# Computational notebook: a nanobody against an arsR-type HTH domain

An aspartate in a loop, beside a patch of leucines, gives this target site its character: a negative charge at the edge of a greasy surface. The target is an HTH arsR-type domain-containing protein from the TACK group of archaea. Proteins of this family are typically DNA-binding transcriptional regulators. The binder is a nanobody. All structures and outcomes here are computed; none has been measured.

Target sequence: MSIQEVREKLKVYRALDNEIRLRILLTLSKESPLAFSDIVRRVGVEKGLLAYHIGVLKSVGLVECRYERHSSKLSKYWLTDKARKVLKELNLI

Starting nanobody: QVQLVETGGGLVQPGGSLRLSCTASGFTYKPTFLTWYRQAPGKQRELVAVIVSFLGKANYTDSVRGRFTISRDNTKNMVYLQMNSLKPEDTAVYYCNVLVFLSWGQGTQVTVSS

Backbone model:
């Protein structure tokens, strides 16, 4: 395993090691895709804080966001296959 | 630097029980995941149990489900693995860990033999 591969794996694990981010991932593992407002309701945190944590998850490839052109008010969020694999390795799903 | 020290291993007969303990030190960070792994001779280290500290939610590899229980004492920064109905196949060195940023401790040997 290269040094770069080790660094990328550590970034993923650091992103998992947060209560709010784990709640987001578990929510999306049960139902994807979800709108931002649905995630806010289910996770139960302030919108700005949720947006920050989703940003972290997107940056390491654990959550995907797609923005629909004709529905610019709503983005949809998916749990990625990368995230499912990691959660399964940890016996969380 | 976080340090995790495993204790409670020993020699036990099949069907017996042991309780492993993990003492954490270096408390600048409270991990979300607390884990137990094991490594049998000639085998790769495998995840045995995980607990999500803020949820108290635990999960187990299939081979130990219903026999092992991971738990945490939040007041003492300790994590435990209660092992019941032990089998020879459970013979291994057991390690506790967190999800990230740690080297492994020495582990604690569990030997299940008649």
């Amino acid at each position: 395993m290269s040094i770069q591969e080790v660094r990328e794996k550590l970034k993923v694990y650091r992103a998992l090691d947060n209560e709010i981010r784990l709640r987001i991932l578990l929510t999306l593992s049960k139902e994807s895709p979800l709108a931002f407002s649905d995630i806010v309701r289910r996770v139960g945190v302030e919108k700005g804080l949720l947006a920050y944590h989703i940003g972290v998850l997107k940056s390491v490839g654990l959550v995907e966001c797609r923005y629909e052109r004709h529905s610019s008010k709503l983005s949809k969020y998916w749990l990625t296959d990368k995230a499912r694999k990691v959660l399964k390795e940890l016996n969380l799903i | 630097q976080v340090q995790l020290v495993e204790t409670g291993g020993g020699l036990v007969q099949p069907g017996g029980s042991l309780r492993l303990s993990c003492t954490a030190s270096g408390f600048t960070y409270k991990p979300t995941f607390l884990t137990w792994y094991r490594q049998a001779p000639g085998k790769q280290r495998e995840l045995v149990a995980v607990i999500v500290s803020f949820l108290g939610k635990a999960n187990y590899t299939d081979s130990v489900r219903g026999r092992f229980t991971i738990s945490r004492d939040n007041t003492k920064n300790m994590v435990y693995l209660q092992m019941n109905s032990l089998k020879p196949e459970d013979t291994a060195v057991y390690y506790c860990n967190v999800l990230v940023f740690l080297s492994w401790g020495q582990g604690t040997q569990v030997t299940v033999s008649s």

Residues are numbered sequentially along each chain, not by an antibody scheme.

The target aspartate is D17. Around it lie helix residues, including L10, Y13, L16, E19, L22 and R23, and the loop residues N91 and L92. In the starting model, binder residues Y29 and T32 (CDR1) hydrogen-bond to D17, and F33 (CDR1) sits against L16, D17, L22 and L92. F54 (CDR2) covers E19, L22 and R23, while N59 (CDR2) touches N91. From CDR3, L99 meets Y13, L16 and L90, and V100 meets Y13 and R14. This design is the first incumbent.

## F33Y/N59D/F101W

This mutant changes one residue in each CDR: F33 to tyrosine, N59 to aspartate and F101 to tryptophan. It is a poorer predicted binder, and the incumbent stays. F33 had rested on target leucines and N59 on N91, while F101 had no steady contact. The model gives no trustworthy placement for the new side chains. Tyrosine's added polarity may suit the leucines less well, but the three changes cannot be separated.

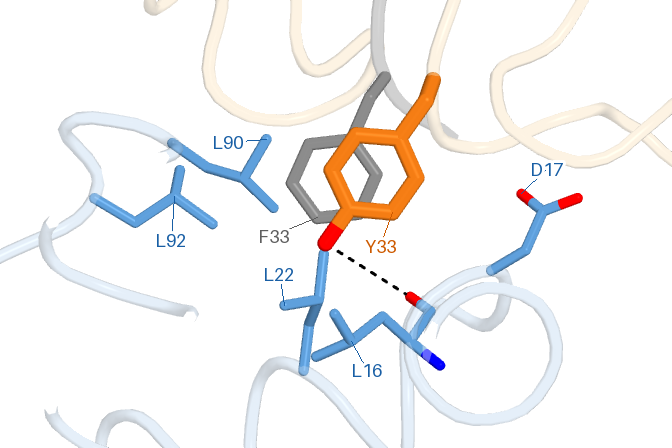
Close-up of F33Y, with the old side chain gray, the new one orange and target residues L16, D17, L22, L90 and L92 blue. These views use one predicted model apiece and draw its polar contacts as dashes; the text goes by what most predictions agree on, which may be fewer bonds.

## F33I/L102E

Here F33 in CDR1 becomes isoleucine and L102 in CDR3 becomes glutamate. The pair is predicted to be neutral, so the incumbent is kept. I33 retains only L22 of the phenylalanine's contacts, and T32 no longer packs against D17. In return, E102 reaches L10 and the binder's V50 meets L92. These gains may offset the losses.

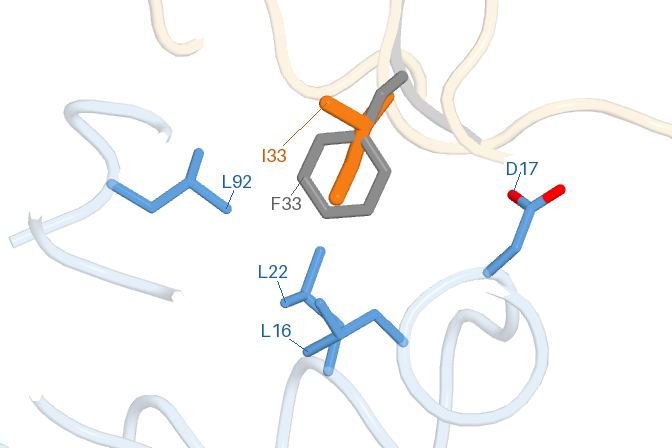
Close-up of F33I, with target residues L16, D17, L22 and L92.

## F54V/V100I

Two nonpolar side chains are exchanged for others: F54 in CDR2 for valine, V100 in CDR3 for isoleucine. The modelled interface deteriorates, and the incumbent remains. F54 had covered E19, L22 and R23; V100 had touched Y13 and R14. Neither replacement has a dependable modelled position. Valine is much smaller than phenylalanine and may cover less of the target, though V100I could also contribute.

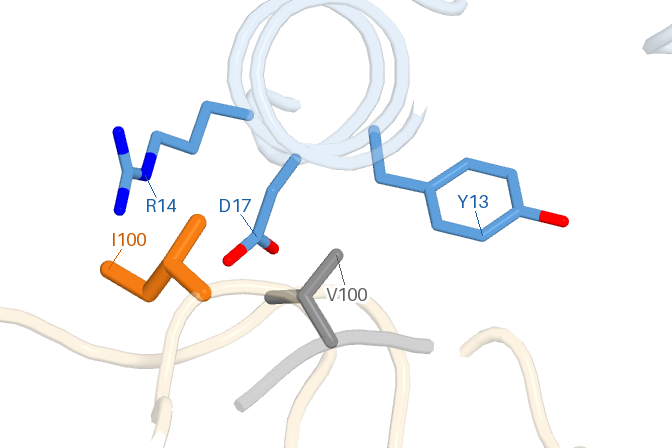
Close-up of V100I, with target residues Y13, R14 and D17.

## F54W/F101Q

F54 becomes tryptophan, and F101 in CDR3 becomes glutamine. Little changes in predicted binding, and the incumbent holds its place. W54 still packs against E19 and R23 but gives up L22. Residue 101 has no steady target contact before or after, while the unchanged L102 gains V6. A large aromatic side chain seems able to preserve much of F54's role.

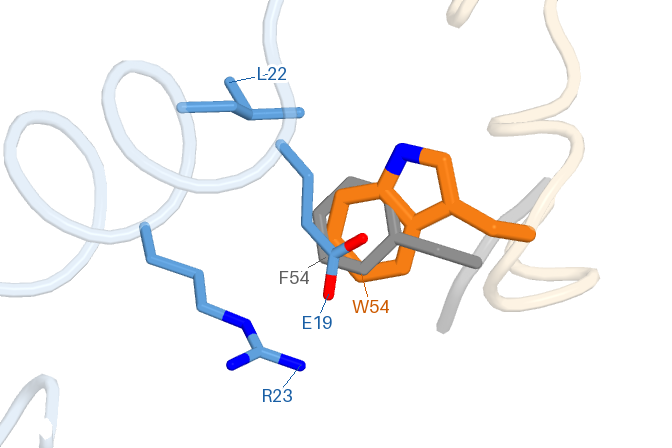
Close-up of F54W, with target residues E19, L22 and R23.

## Y29R/F33I/V100G

This mutant has arginine at 29 and isoleucine at 33, both in CDR1, and glycine at 100 in CDR3. It is expected to bind about as well as the incumbent, which is not replaced. Y29's hydrogen bond to D17 gives way to a faint touch from R29, despite the opposite charges. I33 keeps L16 and L22 but loses D17 and L92, and G100 only grazes L10 and Y13. The contacts alone do not explain why these losses carry no predicted penalty.

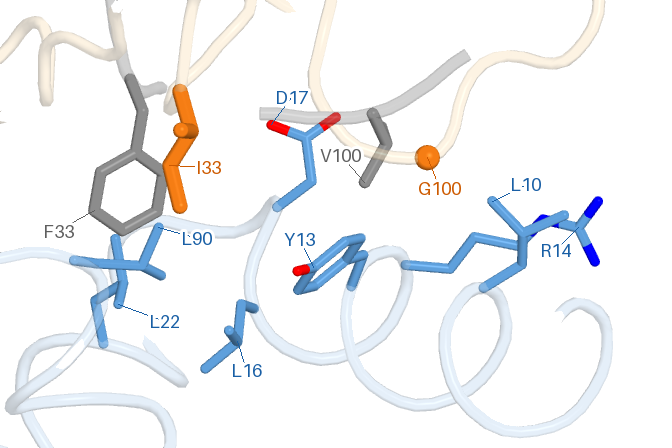
Close-up of F33I and V100G, with target residues L10, Y13, R14, L16, D17, L22 and L90.

## T32V/F33I/F101T

Valine replaces T32 and isoleucine replaces F33 in CDR1, while threonine replaces F101 in CDR3. This is a better predicted binder, so all three changes are carried forward in the new incumbent. V32 loses the threonine side chain's hydrogen bond to D17, but its backbone bond remains and it packs on D17 and N18. I33 now makes a backbone hydrogen bond to D17 and keeps L22, though it gives up L16 and L92. V50 gains N91 and L92; T101, like F101, has no steady contact. The added backbone bond may help, but the gain belongs to the set.

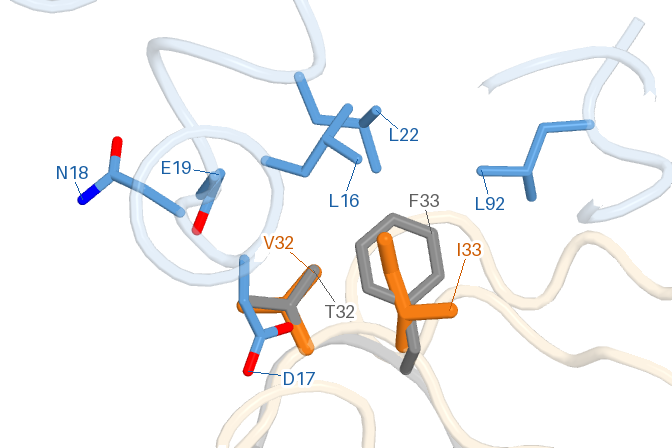
Close-up of T32V and F33I, with target residues L16, D17, N18, E19, L22 and L92.

## L55D/K57Y

Both changes are in CDR2: L55 to aspartate and K57 to tyrosine. The modelled interface improves by a large margin, and both changes join the incumbent. L55 had only grazed R23 and L26, and D55 has no steady contact at all. K57 had brushed L92; Y57 packs firmly on it and its side chain hydrogen-bonds to the backbone of N91. Tyrosine's mix of aromatic surface and polar hydroxyl plausibly suits this spot, although L55D's share is not isolated.

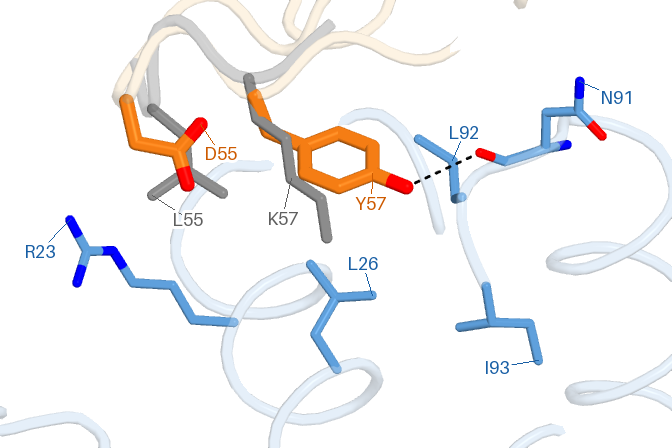
Close-up of K57Y and L55D, with target residues R23, L26, N91, L92 and I93.

## V32Q/Y57H/L102A

Glutamine goes in at 32 (CDR1), histidine at 57 (CDR2) and alanine at 102 (CDR3). The mutant is expected to be a weaker binder, and the incumbent stays. Q32 reproduces V32's contacts with D17 and N18. H57, however, loses both the N91 backbone bond and L92, and A102 loses the leucine's contacts with V6, L10 and Y13. Contacts from L47 to N91, V52 to L22 and L99 to D17 also vanish. Alanine's small side chain may simply reach too little, but the blame is shared.

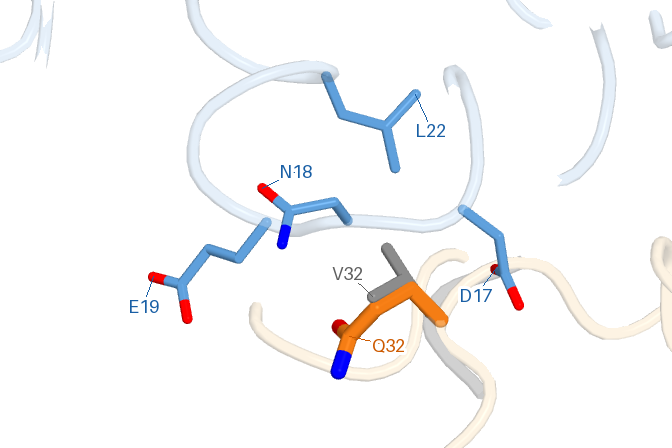
Close-up of V32Q, with target residues D17, N18, E19 and L22.

## V52I/V100G/L102E

V52 in CDR2 becomes isoleucine; in CDR3, V100 becomes glycine and L102 glutamate. The result is predicted to be neutral, and the incumbent is retained. I52 keeps L22 and adds L92, and V32 gains E19. Against that, G100 has only faint contact with Y13 and R14, and E102 keeps L10 but not V6 or Y13. The larger isoleucine may help balance the thinner CDR3 contacts.

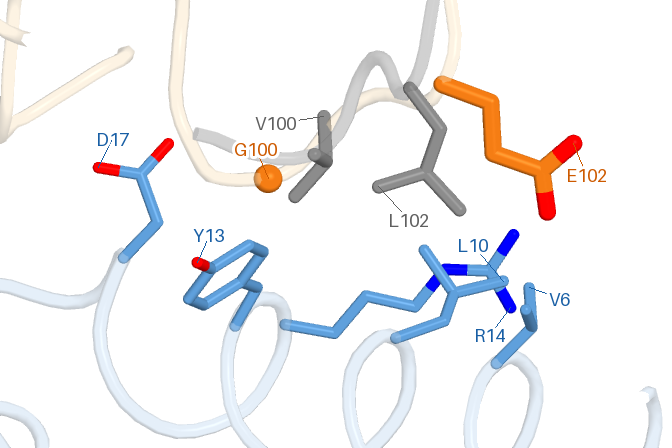
Close-up of V100G and L102E, with target residues V6, L10, Y13, R14 and D17.

## F54R/N59L

Two CDR2 positions change: F54 to arginine and N59 to leucine. This is a far poorer predicted binder, so the incumbent remains. F54 had packed on E19, L22 and R23, while N59 had packed on N91 and hydrogen-bonded to its backbone. No reliable placement emerges for either new side chain. Arginine would put a positive charge near the target's own R23, a plausible source of repulsion, but N59L may matter too.

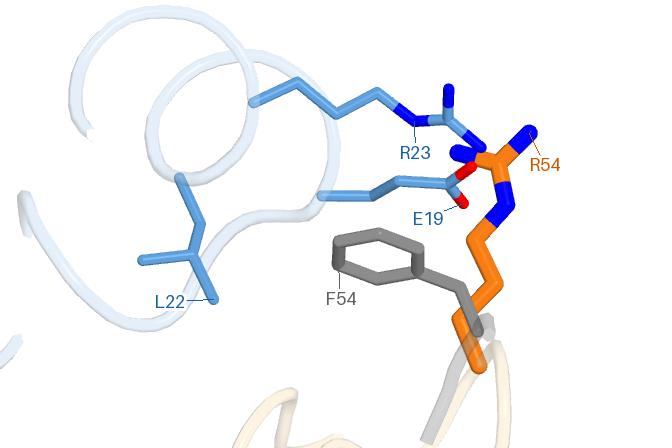
Close-up of F54R, with the variant laid onto the earlier design's pose and target residues E19, L22 and R23.

## F54N/L102T

Asparagine replaces F54 in CDR2, and threonine replaces L102 in CDR3. The modelled interface deteriorates, leaving the incumbent in place. N54 gains a hydrogen bond to E19 but loses L22 and R23. T102 keeps only a light touch on L10, and I33 loses L92. Both changes swap nonpolar surface for a smaller polar group, which may explain the decline.

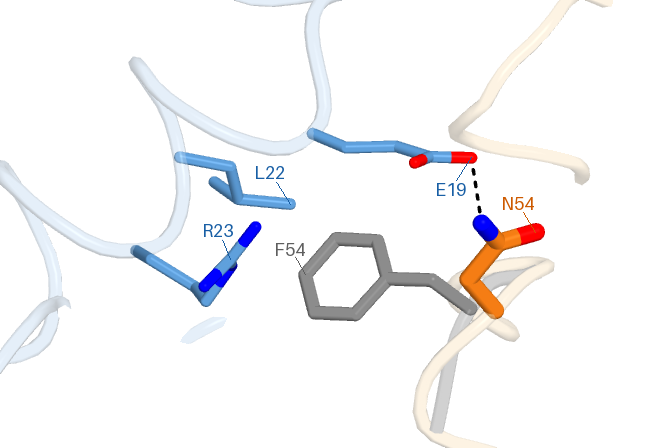
Close-up of F54N, with target residues E19, L22 and R23.

## Y29K/F54Q

Y29 in CDR1 becomes lysine and F54 in CDR2 becomes glutamine. The pair is predicted to be deleterious, and the incumbent stands. K29 loses the tyrosine's hydrogen bond to D17. Q54 keeps E19 but not L22 or R23, and I33 again loses L92; V32's new contact with E19 does not make up for this. Polar glutamine is probably a poor stand-in for phenylalanine beside L22, though Y29K is not cleared by this mutant.

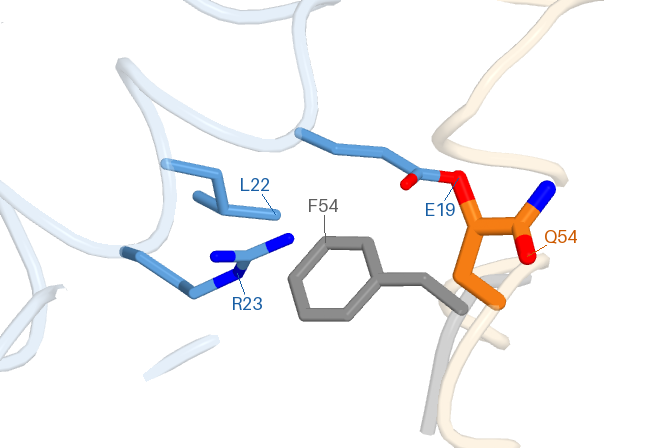
Close-up of F54Q, with target residues E19, L22 and R23.

## Y29K/L102E

The same lysine at 29 is now paired with glutamate at 102 in CDR3. Predicted binding is essentially unchanged, and the incumbent is kept. K29 again has no steady contact, so the Y29 bond to D17 is gone, while E102 holds L10 and drops V6 and Y13. With F54 intact, losing the Y29 bond appears tolerable, which makes F54Q the likelier problem in the previous mutant.

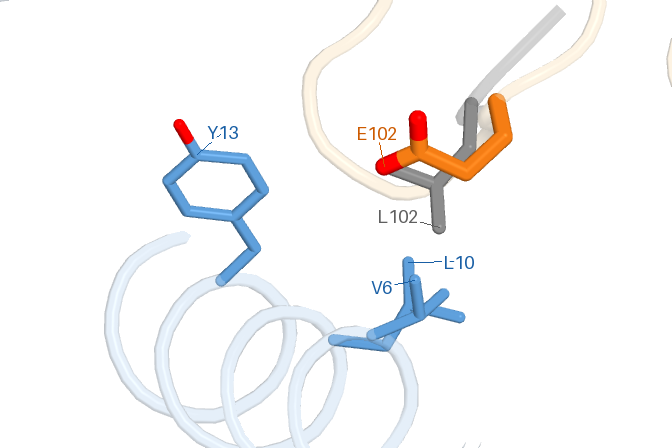
Close-up of L102E, with target residues V6, L10 and Y13.

## Y29T/V32L/L99F

Threonine goes in at 29 and leucine at 32, both in CDR1, with phenylalanine at 99 in CDR3. The mutant is a much poorer predicted binder and does not displace the incumbent. T29 loses the bond to D17. L32 packs on D17, N18 and E19 but lacks V32's backbone bond, and F99 keeps Y13, L16 and L90 but not D17. I33 loses its own backbone bond to D17 as well as L16 and L92. The bulkier side chains at 32 and 99 may disturb CDR1, but no single change can be blamed.

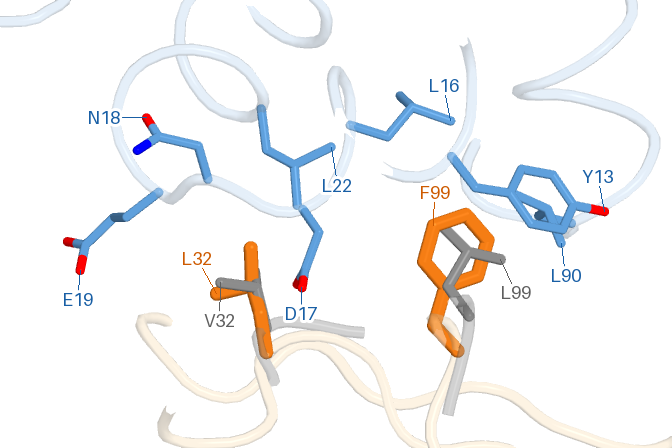
Close-up of L99F and V32L, with target residues Y13, L16, D17, N18, E19, L22 and L90.

## V52I/V100G

Isoleucine at 52 (CDR2) and glycine at 100 (CDR3) return, this time with L102 unchanged. The pair is predicted to be neutral, and the incumbent continues. I52 again spans L22 and L92, V32 again meets E19, and G100 only lightly touches L10, Y13 and R14. The earlier mutant that added L102E to this pair was also neutral, so glutamate at 102 seems to cost little in this setting.

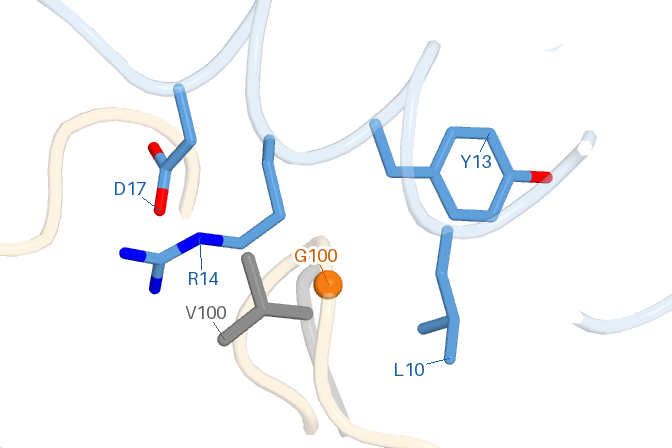
Close-up of V100G, with target residues L10, Y13, R14 and D17.

## F54Q/N59Q

Both changes put glutamine into CDR2, at 54 and at 59. The modelled interface deteriorates severely, and the incumbent stays. Q54 keeps only E19. Q59 still packs on N91 but loses the hydrogen bond to its backbone, and Y57 loses its bond there too. I33 drops L92, and L99 drops D17. Glutamine's longer side chain may not replace asparagine's at 59, though F54Q probably contributes.

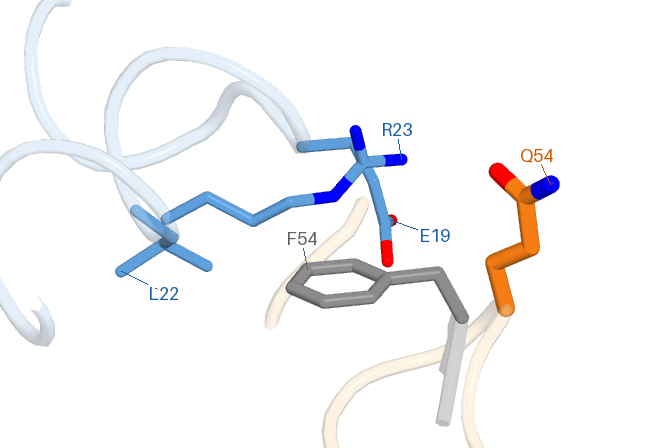
Close-up of F54Q, with target residues E19, L22 and R23.

## V32S/Y57W/N59T

Serine replaces V32 in CDR1, while tryptophan replaces Y57 and threonine replaces N59 in CDR2. This is expected to be a far weaker binder, and the incumbent is unchanged. S32 keeps D17, including the backbone bond, but not N18. W57 still packs on L92 without the N91 backbone bond; T59 hydrogen-bonds to N91's side chain instead of its backbone. Y29 loses D17, and I33 loses L16 and L92. Tryptophan lacks tyrosine's hydroxyl, which may matter at 57, but the three effects remain entangled.

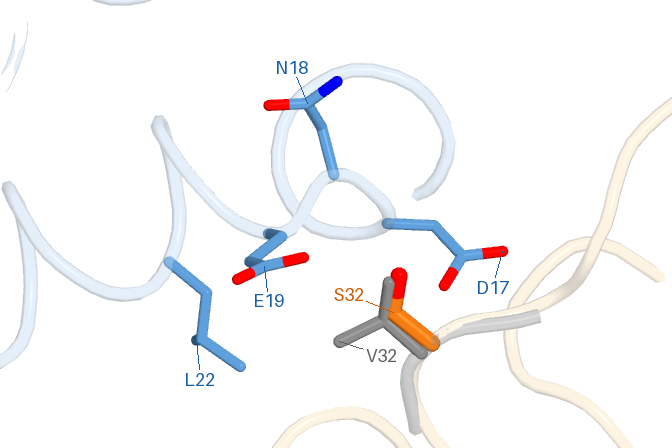
Close-up of V32S, with target residues D17, N18, E19 and L22.

## The final design

The overall best is the mutant that added L55D/K57Y to T32V/F33I/F101T. It is a far better predicted binder than the starting design, and its interface is modelled with confidence.

Final nanobody: QVQLVETGGGLVQPGGSLRLSCTASGFTYKPVILTWYRQAPGKQRELVAVIVSFDGYANYTDSVRGRFTISRDNTKNMVYLQMNSLKPEDTAVYYCNVLVTLSWGQGTQVTVSS

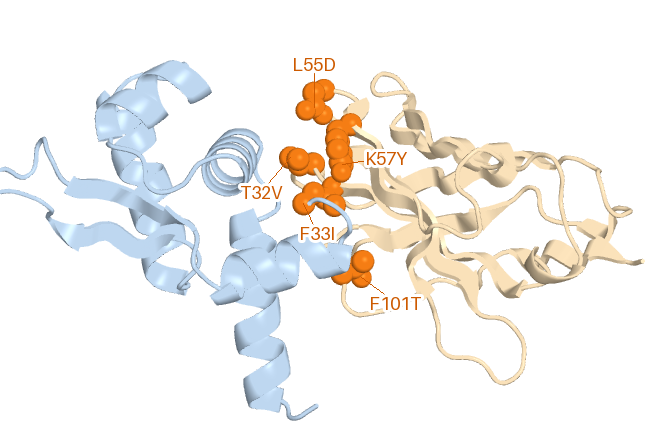
The whole final complex, with the target pale blue, the binder pale orange and the side chains that differ from the start shown as orange spheres.

## What this target wants from a binder

Around L22 and R23, the predictions favor a large aromatic side chain at binder position 54. Phenylalanine is best supported and tryptophan looked neutral; valine, arginine, asparagine and glutamine all appeared in poorer mutants, each alongside another change.

At the N91 and L92 loop, they favor tyrosine at 57, which combines packing with a hydrogen bond, and asparagine at 59. Every mutant that altered either residue of this pair once both were in place fared worse, though never through that change alone.

Near D17, valine at 32 and isoleucine at 33 belong to the favored set, with backbone hydrogen bonds from both. The bond from Y29 appears dispensable in some settings. In CDR3, L99 is best left alone on present evidence. Position 100 tolerates glycine, and 102 tolerates glutamate, whereas alanine and threonine at 102 appeared only in poorer mutants.

What to avoid, as far as the predictions go, is trading the aromatic at 54 for a small or polar side chain, placing positive charge there beside R23, or disturbing the paired contacts to N91.